# Reading an antibody interface with a DUF3775 protein

The starting design is an antibody Fv set against helices and loops of a DUF3775 domain-containing protein from an unclassified Leptolyngbya.

Target: MTPATETLTDNSHLLPIANFTDSPQSMALAEKFGDRDLSKLTHTDQSALVLILAKLIYRNHIQKPIDIWEAAEQAIAEDEDQTSDDMGTALGLLEGIDPDDAIGLIQFLVQ

Starting design: VH: EVQLEQSGAELMKPGASVKISCKATGYDVFNLRTEWIKQRPGHSLEWIGEIYASRGYTYYNEKVKGKVTFTADASSNTAYMQLSSLTSEDSAVYYCARYVRFQYYWGQGTTLTVSS VL: DIELTQSPATLSVTPGDSVSLSCRASQSVGDDLHWYQQKSHESPRLLIKYASILLSGIPSRFSGSGSGTDFTLSINSVETEDFGVYFCQQRFSDPYTFGGGTKLDIK

In silico complex, binder last:
């Protein structure tokens, strides 16, 4: 039995990652950190991911392509210490994600 | 762990060509950008340019256009910089560098000496 | 190309002294100015990104300030391991140019 102080969240109302995208990177993220709600990433981490993915999409549209780590640097440089240690693993799983797939991942994150 | 390992020192004759390698551990070089930097003895650092292989993107500083070519090989996880028509002005230490996992990693440098 | 002018070229100090190193850009680079340390026979190491953000693992005696065209790297109470050359780099516009460096020498 887990400690009595833990609270389990019912996520049956949320849709799985496959409803939003078929990108291998997004699938790996959901498998690692929890399908439907990424319950193994903090709310701060998930909010930071939305910002990073938006930066990735925008920069890849207007000029010079950037990768996920450059997007993270540009989006959260002053706040990197606010994200968990798992954020590094999460961003690593997103290496090579296509900007079009990033749109679907954002939709998943904000559902 | 992230590491960039460069090929060893090169002693070359003027007019020759040389290819410097930068092997990455801890990330996929094909899916991330790799930067190249030159440092001549007694001079500052000179940013040469970059390659983002999966997006088909390269940028070359105008000072090295026609001199330098970047490539990357996904199967060996290695980025390359080729210098052609070598002159004594090309004698320098050359670095590869990459921002990943919230740190900026540098290779150990490759010393190129061009002399007759 | 954006030109970065560092001053002084050389700064001779005794361990325990506090110092400030200057970097001036030929046009505004916002906060896209970064500081590196290079010790003899080593690769450069990034100390500060975006003018003032200290990288993880860099001692707190290092700090940076400025925006636009005028930037300062400060070292409070220099230690013997701090001697070497310090470079600024702008990443506002390619090519991402470096300054000429400031050599921090023991007096």
């Amino acid at each position: 039995m887990t400690p009595a102080t833990e609270t389990l969240t019912d996520n049956s109302h949320l849709l799985p990652i496959a409803n939003f995208t078929d990108s291998p990177q997004s699938m790996a993220l959901a498998e690692k950190f929890g399908d439907r709600d990424l319950s193994k990433l903090t709310h701060t981490d998930q909010s930071a991911l939305v910002l990073i993915l938006a930066k990735l999409i925008y920069r890849n549209h207007i000029q010079k392509p950037i990768d996920i780590w450059e997007a993270a640097e540009q989006a959260i440089a002053e706040d990197e210490d606010q994200t968990s240690d798992d954020m590094g693993t999460a961003l690593g799983l997103l290496e090579g994600i296509d900007p079009d797939d990033a749109i679907g991942l954002i939709q998943f994150l904000v559902q | 762990e992230v590491q960039l390992e460069q090929s060893g020192a090169e002693l070359m004759k003027p007019g020759a060509s040389v290819k410097i390698s930068c092997k990455a551990t801890g990330y996929d070089v094909f899916n991330l950008r790799t930067e190249w930097i030159k440092q001549r003895p007694g001079h500052s650092l000179e940013w040469i340019g970059e390659i983002y292989a999966s997006r088909g993107y390269t940028y070359y500083n105008e000072k090295v256009k026609g001199k330098v070519t970047f490539t990357a090989d996904a199967s060996s996880n290695t980025a390359y910089m080729q210098l052609s028509s070598l002159t004594s002005e090309d004698s320098a230490v050359y670095y590869c560098a990459r921002y990943v996992r919230f740190q900026y990693y540098w290779g150990q440098g490759t010393t190129l000496t061009v002399s007759s | 190309d954006i030109e970065l002018t560092q001053s002084p070229a050389t700064l001779s100090v005794t361990p325990g002294d506090s110092v400030s190193l200057s970097c001036r850009a030929s046009q505004s680079v916002g906060d896209d100015l970064h500081w590196y340390q290079q010790k003899s026979h080593e690769s450069p190491r990034l100390l500060i990104k975006y003018a003032s953000i200290l990288l993880s693992g860099i001692p707190s005696r290092f700090s940076g300030s400025g925006s636009g065209t005028d930037f300062t790297l400060s070292i409070n109470s220099v230690e013997t391991e701090d001697f070497g050359v310090y470079f600024c780099q702008q990443r506002f516009s390619d090519p991402y140019t470096f300054g000429g460096g400031t050599k921090l020498d023991i007096k």

Numbering is sequential along each chain. Heavy-chain CDR-H2 lies along target K64 to D67, while CDR-H1 and CDR-H3 meet target W69 and its acidic neighbours. The light chain reaches target K64 and the stretch from E73 to E80. All structures and binding outcomes here are computed predictions, not laboratory measurements. Each variant is compared with the parent, the best design so far.

## The CDR-H1 and CDR-H2 side

Problem: True or false: heavy-chain S54->G / light-chain L55->M would favor binding.

Solution: True, as predicted, and both substitutions carry forward. Neither position contacts the target steadily, before or after. Elsewhere, heavy-chain Y99 gains a hydrogen bond to target E73 and heavy-chain E50 loses its salt bridge to target K64, but the contacts offer no clear explanation.

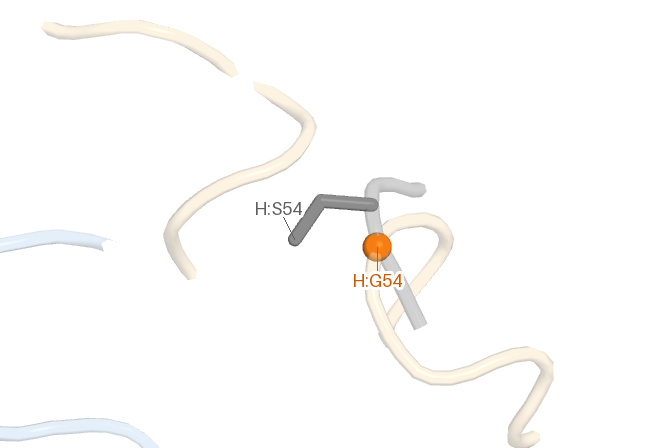
Heavy-chain S54->G, old side chain gray and new orange, with no target residue (blue in other close-ups) near enough to draw. Only one of the repeated predictions is pictured each time, with dashes for its possible hydrogen bonds; a bond that most other predictions lack is treated as absent in the text.

Problem: Does heavy-chain E50->D / Y57->D improve binding, or is it a liability?

Solution: Neither; it is predicted to be neutral, and the parent stays. Heavy-chain D50 forms a salt bridge with target K64, and position 57 still touches target P65. A salt bridge lost at target E73 may offset the gain.

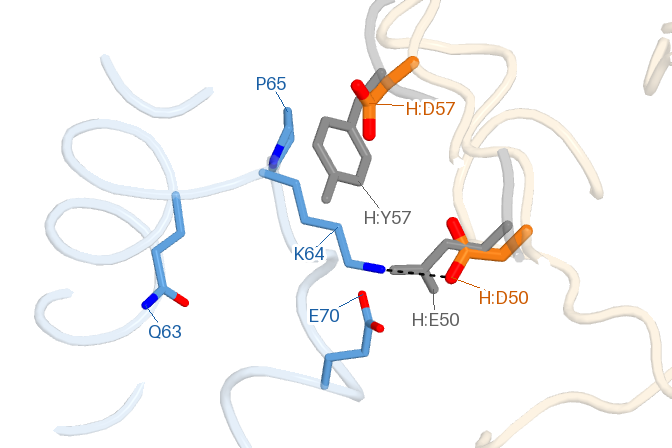
Heavy-chain E50->D / Y57->D beside target K64, P65 and E70.

Problem: Heavy-chain Y52->R / Y99->T would impair recognition. True?

Solution: True, predicted recognition falls sharply. Heavy-chain Y52 covers target P65, I66 and D67, whereas arginine keeps only D67. Threonine loses target W69 and the hydrogen bond to E73, and the pose shifts. Either lost ring could be responsible.

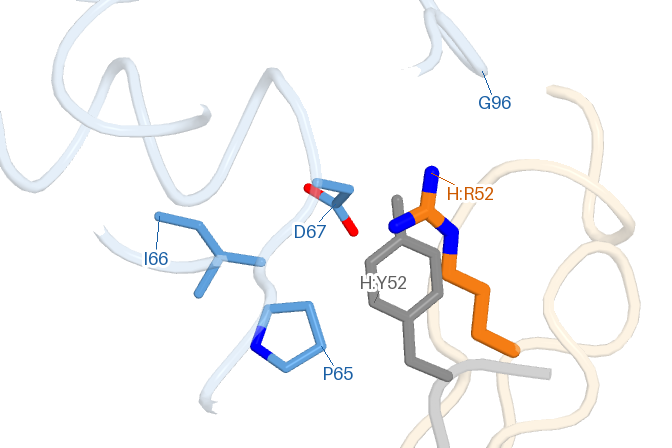
Heavy-chain Y52->R beside target P65, I66 and D67.

Problem: True or false: heavy-chain R33->T would favor binding.

Solution: True, modelled binding improves, and this variant becomes the parent. Arginine forms a salt bridge with target E70 but sits near positive target R59. Threonine keeps the backbone hydrogen bond to target D67 and adds hydrogen bonds to D67 and E70, plausibly satisfying both acids without the repulsion.

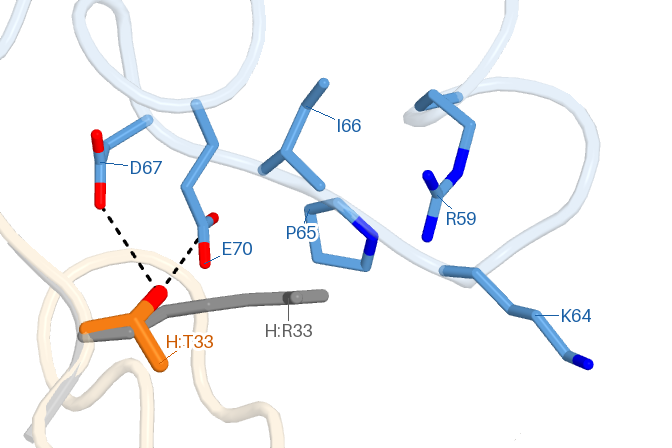
Heavy-chain R33->T among target R59, D67 and E70.

## The light-chain edge and its heavy-chain partners

Problem: Does light-chain D31->G / Y50->F help binding or hinder it?

Solution: Neither, by prediction, so the parent stays. Glycine removes a negative charge near target E78. Phenylalanine still rests against target E73 and A77 but loses the hydrogen bond to the E73 backbone. These effects may be small or may cancel.

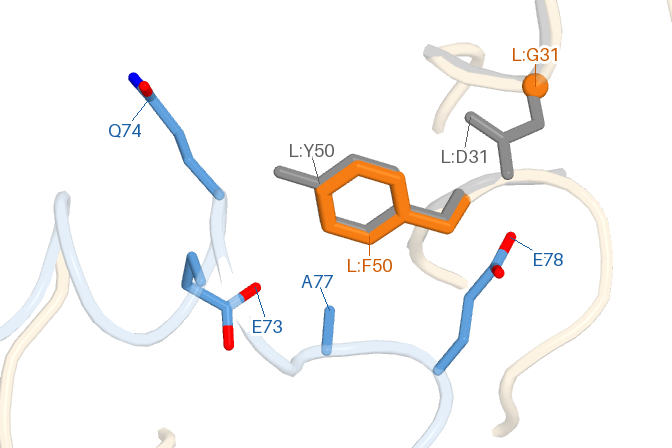
Light-chain D31->G / Y50->F beside target E73, A77 and E78.

Problem: Heavy-chain Y52->L / light-chain Y50->G would impair recognition. True?

Solution: Not true; predicted recognition holds steady, and the parent is kept. Leucine retains target P65 and I66 but loses D67, suggesting that nonpolar packing suffices there. Glycine gives up target E73 and A77, so the light-chain ring appears dispensable.

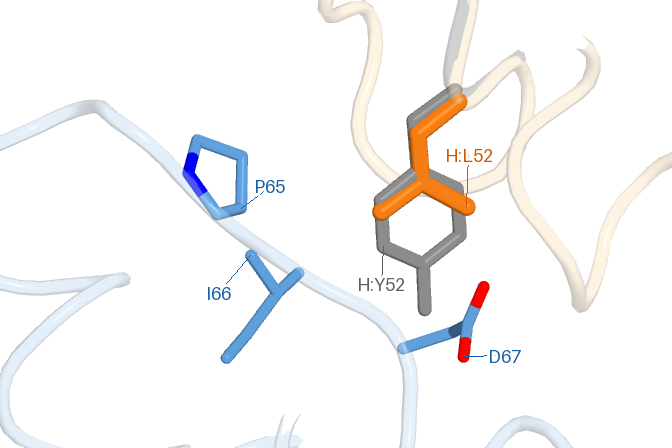
Heavy-chain Y52->L beside target P65, I66 and D67.

Problem: True or false: heavy-chain R101->F / light-chain K49->G would favor binding.

Solution: False; it is expected to disfavor binding. Phenylalanine trades arginine's contacts with target W69 and E95 for A72, E73 and E80. Glycine loses salt bridges to target E73 and E80, and heavy-chain Y99 and F102 leave target W69. Lost charge pairing and lost tryptophan packing could both contribute.

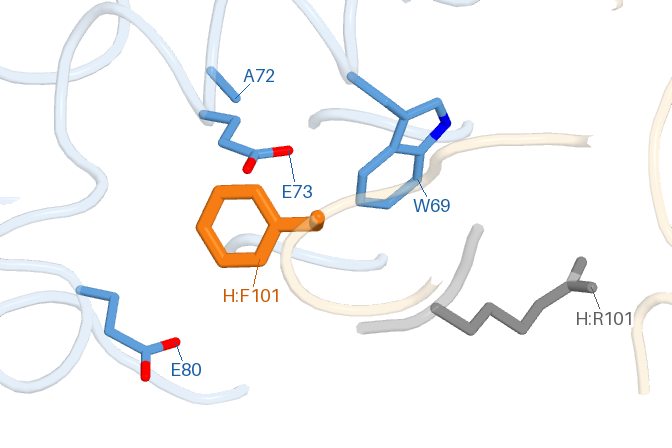
Heavy-chain R101->F near target W69, A72, E73 and E80, with the old binder overlaid on the new pose.

## CDR-H3 and the CDR-H2 tyrosines

Problem: Does heavy-chain Y99->R / V100->K improve binding, or is it a liability?

Solution: Neither; the prediction is neutral, and the parent stays. Tyrosine contacts target W69 and hydrogen-bonds to E73, while arginine only grazes them. Lysine keeps valine's contact with target W69 and adds a salt bridge to E95, perhaps compensating.

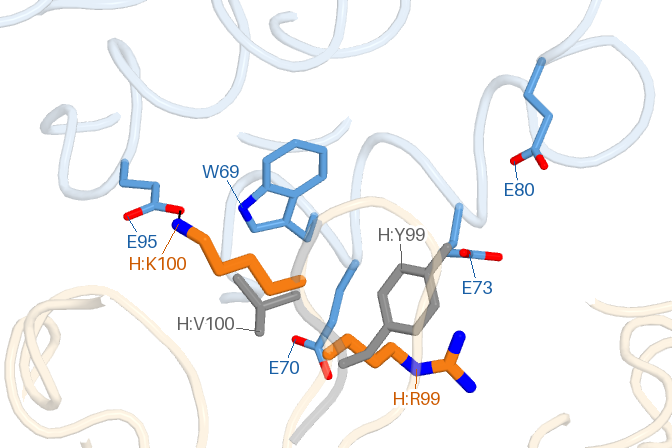
Heavy-chain Y99->R / V100->K near target W69, E73 and E95.

Problem: Heavy-chain Y52->W / Y57->R would impair recognition. True?

Solution: True, modelled recognition is impaired. Tryptophan keeps tyrosine's partners, target P65, I66 and D67, while arginine keeps P65 but loses K64. Heavy-chain R55 also loses its packing and its salt bridge to target D98, so added bulk or charge may disturb this loop.

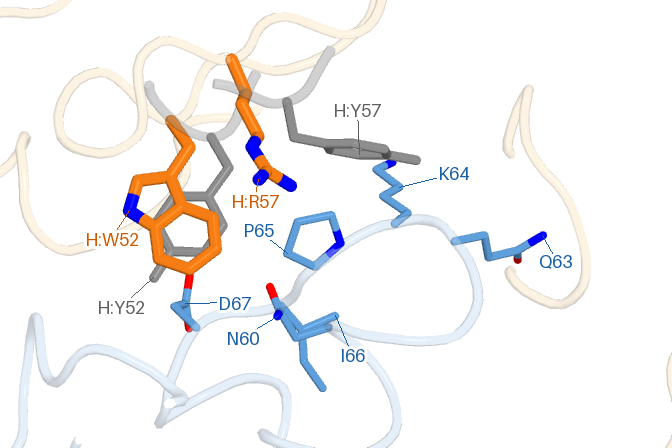
Heavy-chain Y52->W / Y57->R along target K64, P65, I66 and D67.

Problem: True or false: heavy-chain F102->L / light-chain D94->Y would favor binding.

Solution: False; predicted binding weakens. Phenylalanine spans target W69, E80, G88 and L91, but the smaller leucine reaches only W69. Tyrosine forfeits the salt bridge to target K64 and merely brushes R59. Either loss could matter.

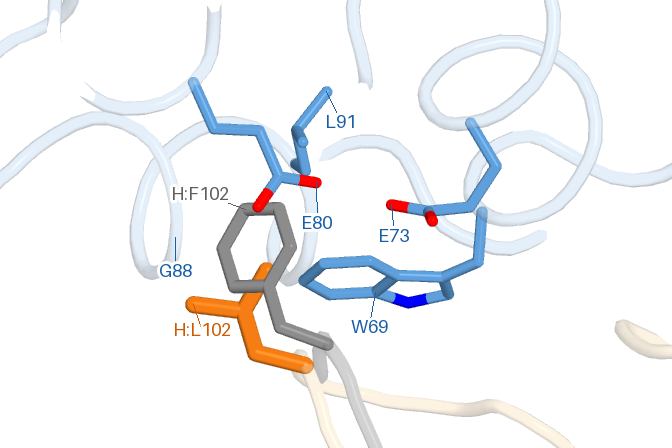
Heavy-chain F102->L near target W69, E80, G88 and L91.

Problem: Is heavy-chain Y57->I / F102->L an improvement or a liability?

Solution: It is a large predicted liability. Isoleucine holds target P65 but loses K64, and leucine again keeps only W69. Two setbacks sharing F102->L suggest that this site needs a broad ring, although neither isolates that substitution.

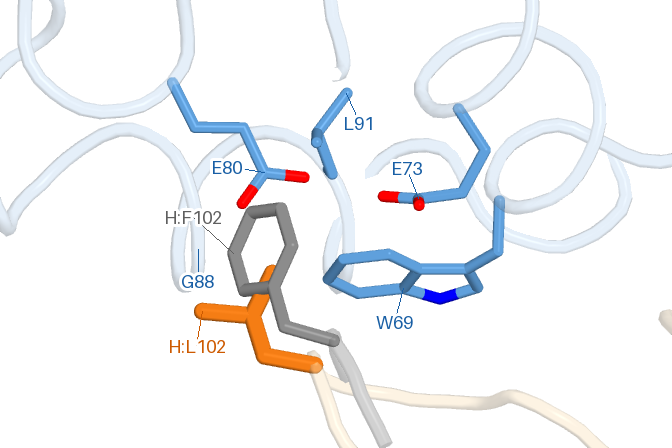
Heavy-chain F102->L beside target W69, E80 and L91.

Problem: Heavy-chain Y99->P / R101->S would impair recognition. True?

Solution: Not true; predicted recognition improves, and both substitutions join the parent. Proline touches target E70 instead of W69 and E73. Serine keeps target W69 but loses the E95 salt bridge. The heavy-chain F102 backbone now hydrogen-bonds to target E73, and heavy-chain Q103 reaches target W69, suggesting a favorably reshaped loop.

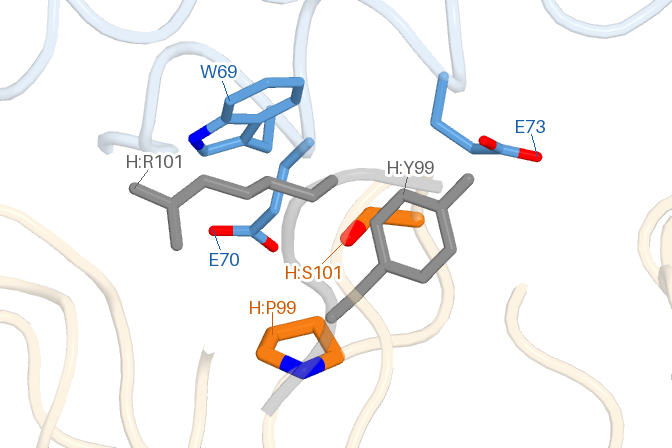
Heavy-chain Y99->P / R101->S near target W69, E70 and E73, with the old binder overlaid on the new pose.

Problem: True or false: heavy-chain Q103->K would favor binding.

Solution: False; computed binding is about the same, and the parent stays. Lysine preserves the contact with target W69 and adds a salt bridge to E95. The cost of pulling those charges from water may cancel their attraction.

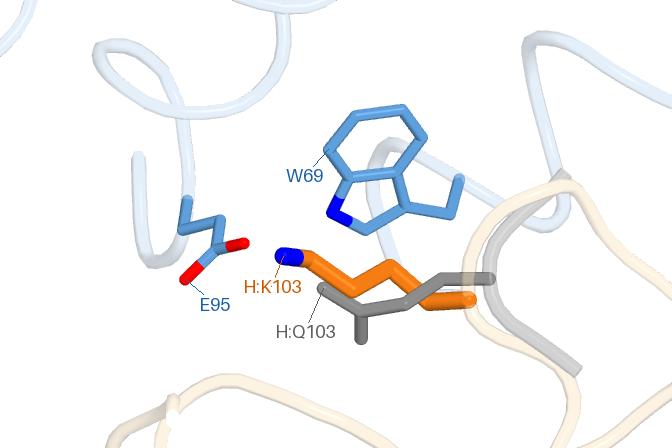
Heavy-chain Q103->K beside target W69 and E95.

Problem: Does heavy-chain P99->I improve binding, or is it a liability?

Solution: Neither; it is modelled as neutral, and proline stays. Isoleucine contacts target E73 rather than E70. The heavy-chain F102 backbone hydrogen bond disappears, while light-chain R91 gains a salt bridge to target E70. Proline itself therefore seems unnecessary.

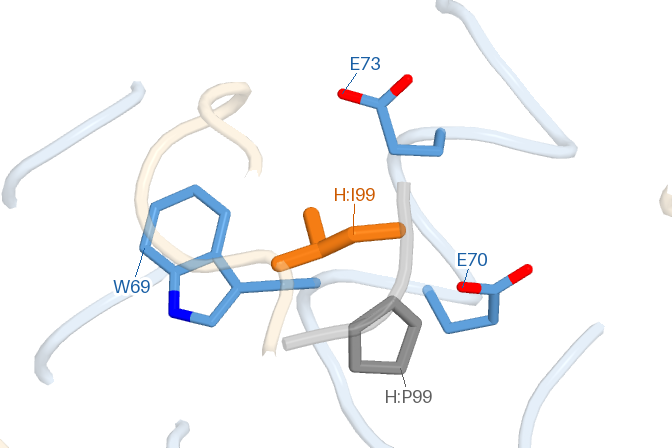
Heavy-chain P99->I near target W69, E70 and E73, with the old binder overlaid on the new pose.

## Around target W69 and P65

Problem: Heavy-chain L32->Y would impair recognition. True?

Solution: True, recognition is predicted to suffer. Leucine fits against target D67, W69 and E95. Tyrosine adds hydrogen bonds to the latter two but loses D67, and heavy-chain E35 ends up near like-charged target E70. The larger ring probably fits less well.

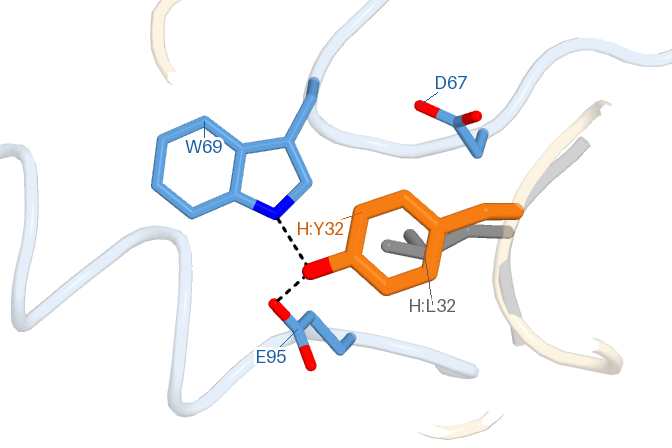
Heavy-chain L32->Y among target D67, W69 and E95.

Problem: True or false: heavy-chain R55->N / F102->W would favor binding.

Solution: False; expected binding is essentially unchanged, and the parent stays. Tryptophan extends phenylalanine's footprint to target A72, I76, M87 and L91 and hydrogen-bonds to E80. Asparagine keeps target P65 but loses N60, P99 and the D98 salt bridge. Gain and loss may balance.

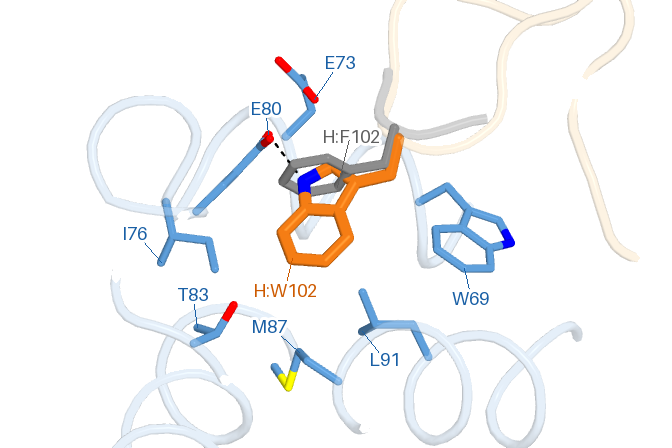
Heavy-chain F102->W among target W69, I76, E80, M87 and L91.

Problem: Does heavy-chain Y52->R / Y57->I help binding or hinder it?

Solution: It greatly hinders predicted binding. Arginine keeps target D67 and hydrogen-bonds to the I66 backbone, but loses tyrosine's packing against P65 and I66. Isoleucine loses target K64, and heavy-chain R55 loses target P65 and D98. Poorer coverage of this target loop is a likely cause, though the two substitutions cannot be separated.

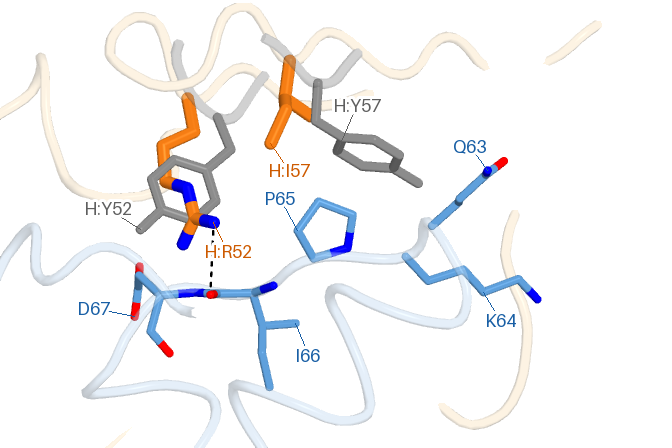
Heavy-chain Y52->R / Y57->I along target K64, P65, I66 and D67.

## The whole interface

The best design carries heavy-chain R33->T / S54->G / Y99->P / R101->S and light-chain L55->M. It is predicted to bind far better than the start, with a confidently modelled interface.

Final design: VH: EVQLEQSGAELMKPGASVKISCKATGYDVFNLTTEWIKQRPGHSLEWIGEIYAGRGYTYYNEKVKGKVTFTADASSNTAYMQLSSLTSEDSAVYYCARPVSFQYYWGQGTTLTVSS VL: DIELTQSPATLSVTPGDSVSLSCRASQSVGDDLHWYQQKSHESPRLLIKYASILMSGIPSRFSGSGSGTDFTLSINSVETEDFGVYFCQQRFSDPYTFGGGTKLDIK

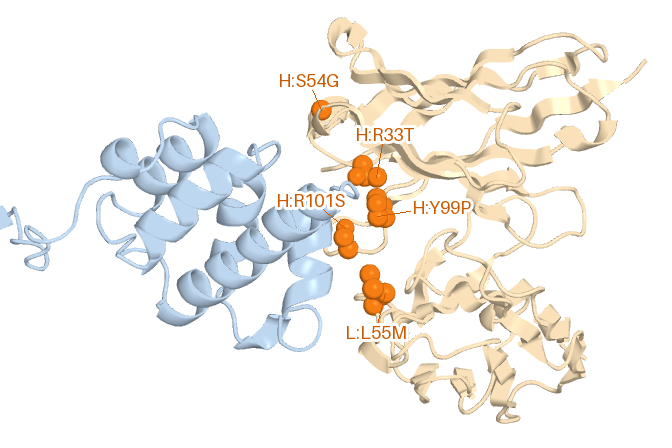
The final complex, target pale blue and binder pale orange, with side chains that differ from the start as orange spheres.

The predictions favor nonpolar packing around target P65, I66 and W69, with polar partners for the nearby acids. On the heavy chain, the clearest preferences are leucine over tyrosine at 32 and small, hydrogen-bonding threonine over arginine at 33.

Paired substitutions suggest tyrosine or leucine at heavy-chain 52 and a large aromatic, phenylalanine or tryptophan, at 102. Heavy-chain 99 accepts proline or isoleucine alongside S101. Light-chain K49 and D94 seem worth keeping for their salt bridges to target E73 and E80, and to K64, respectively. Heavy-chain G54 with light-chain M55 is favored without steady direct contact.

The predictions disfavor the combinations containing heavy-chain R52, I57 or L102, as well as W52 with R57. Although this target surface is acidic, they give no reward for simply adding positive charge.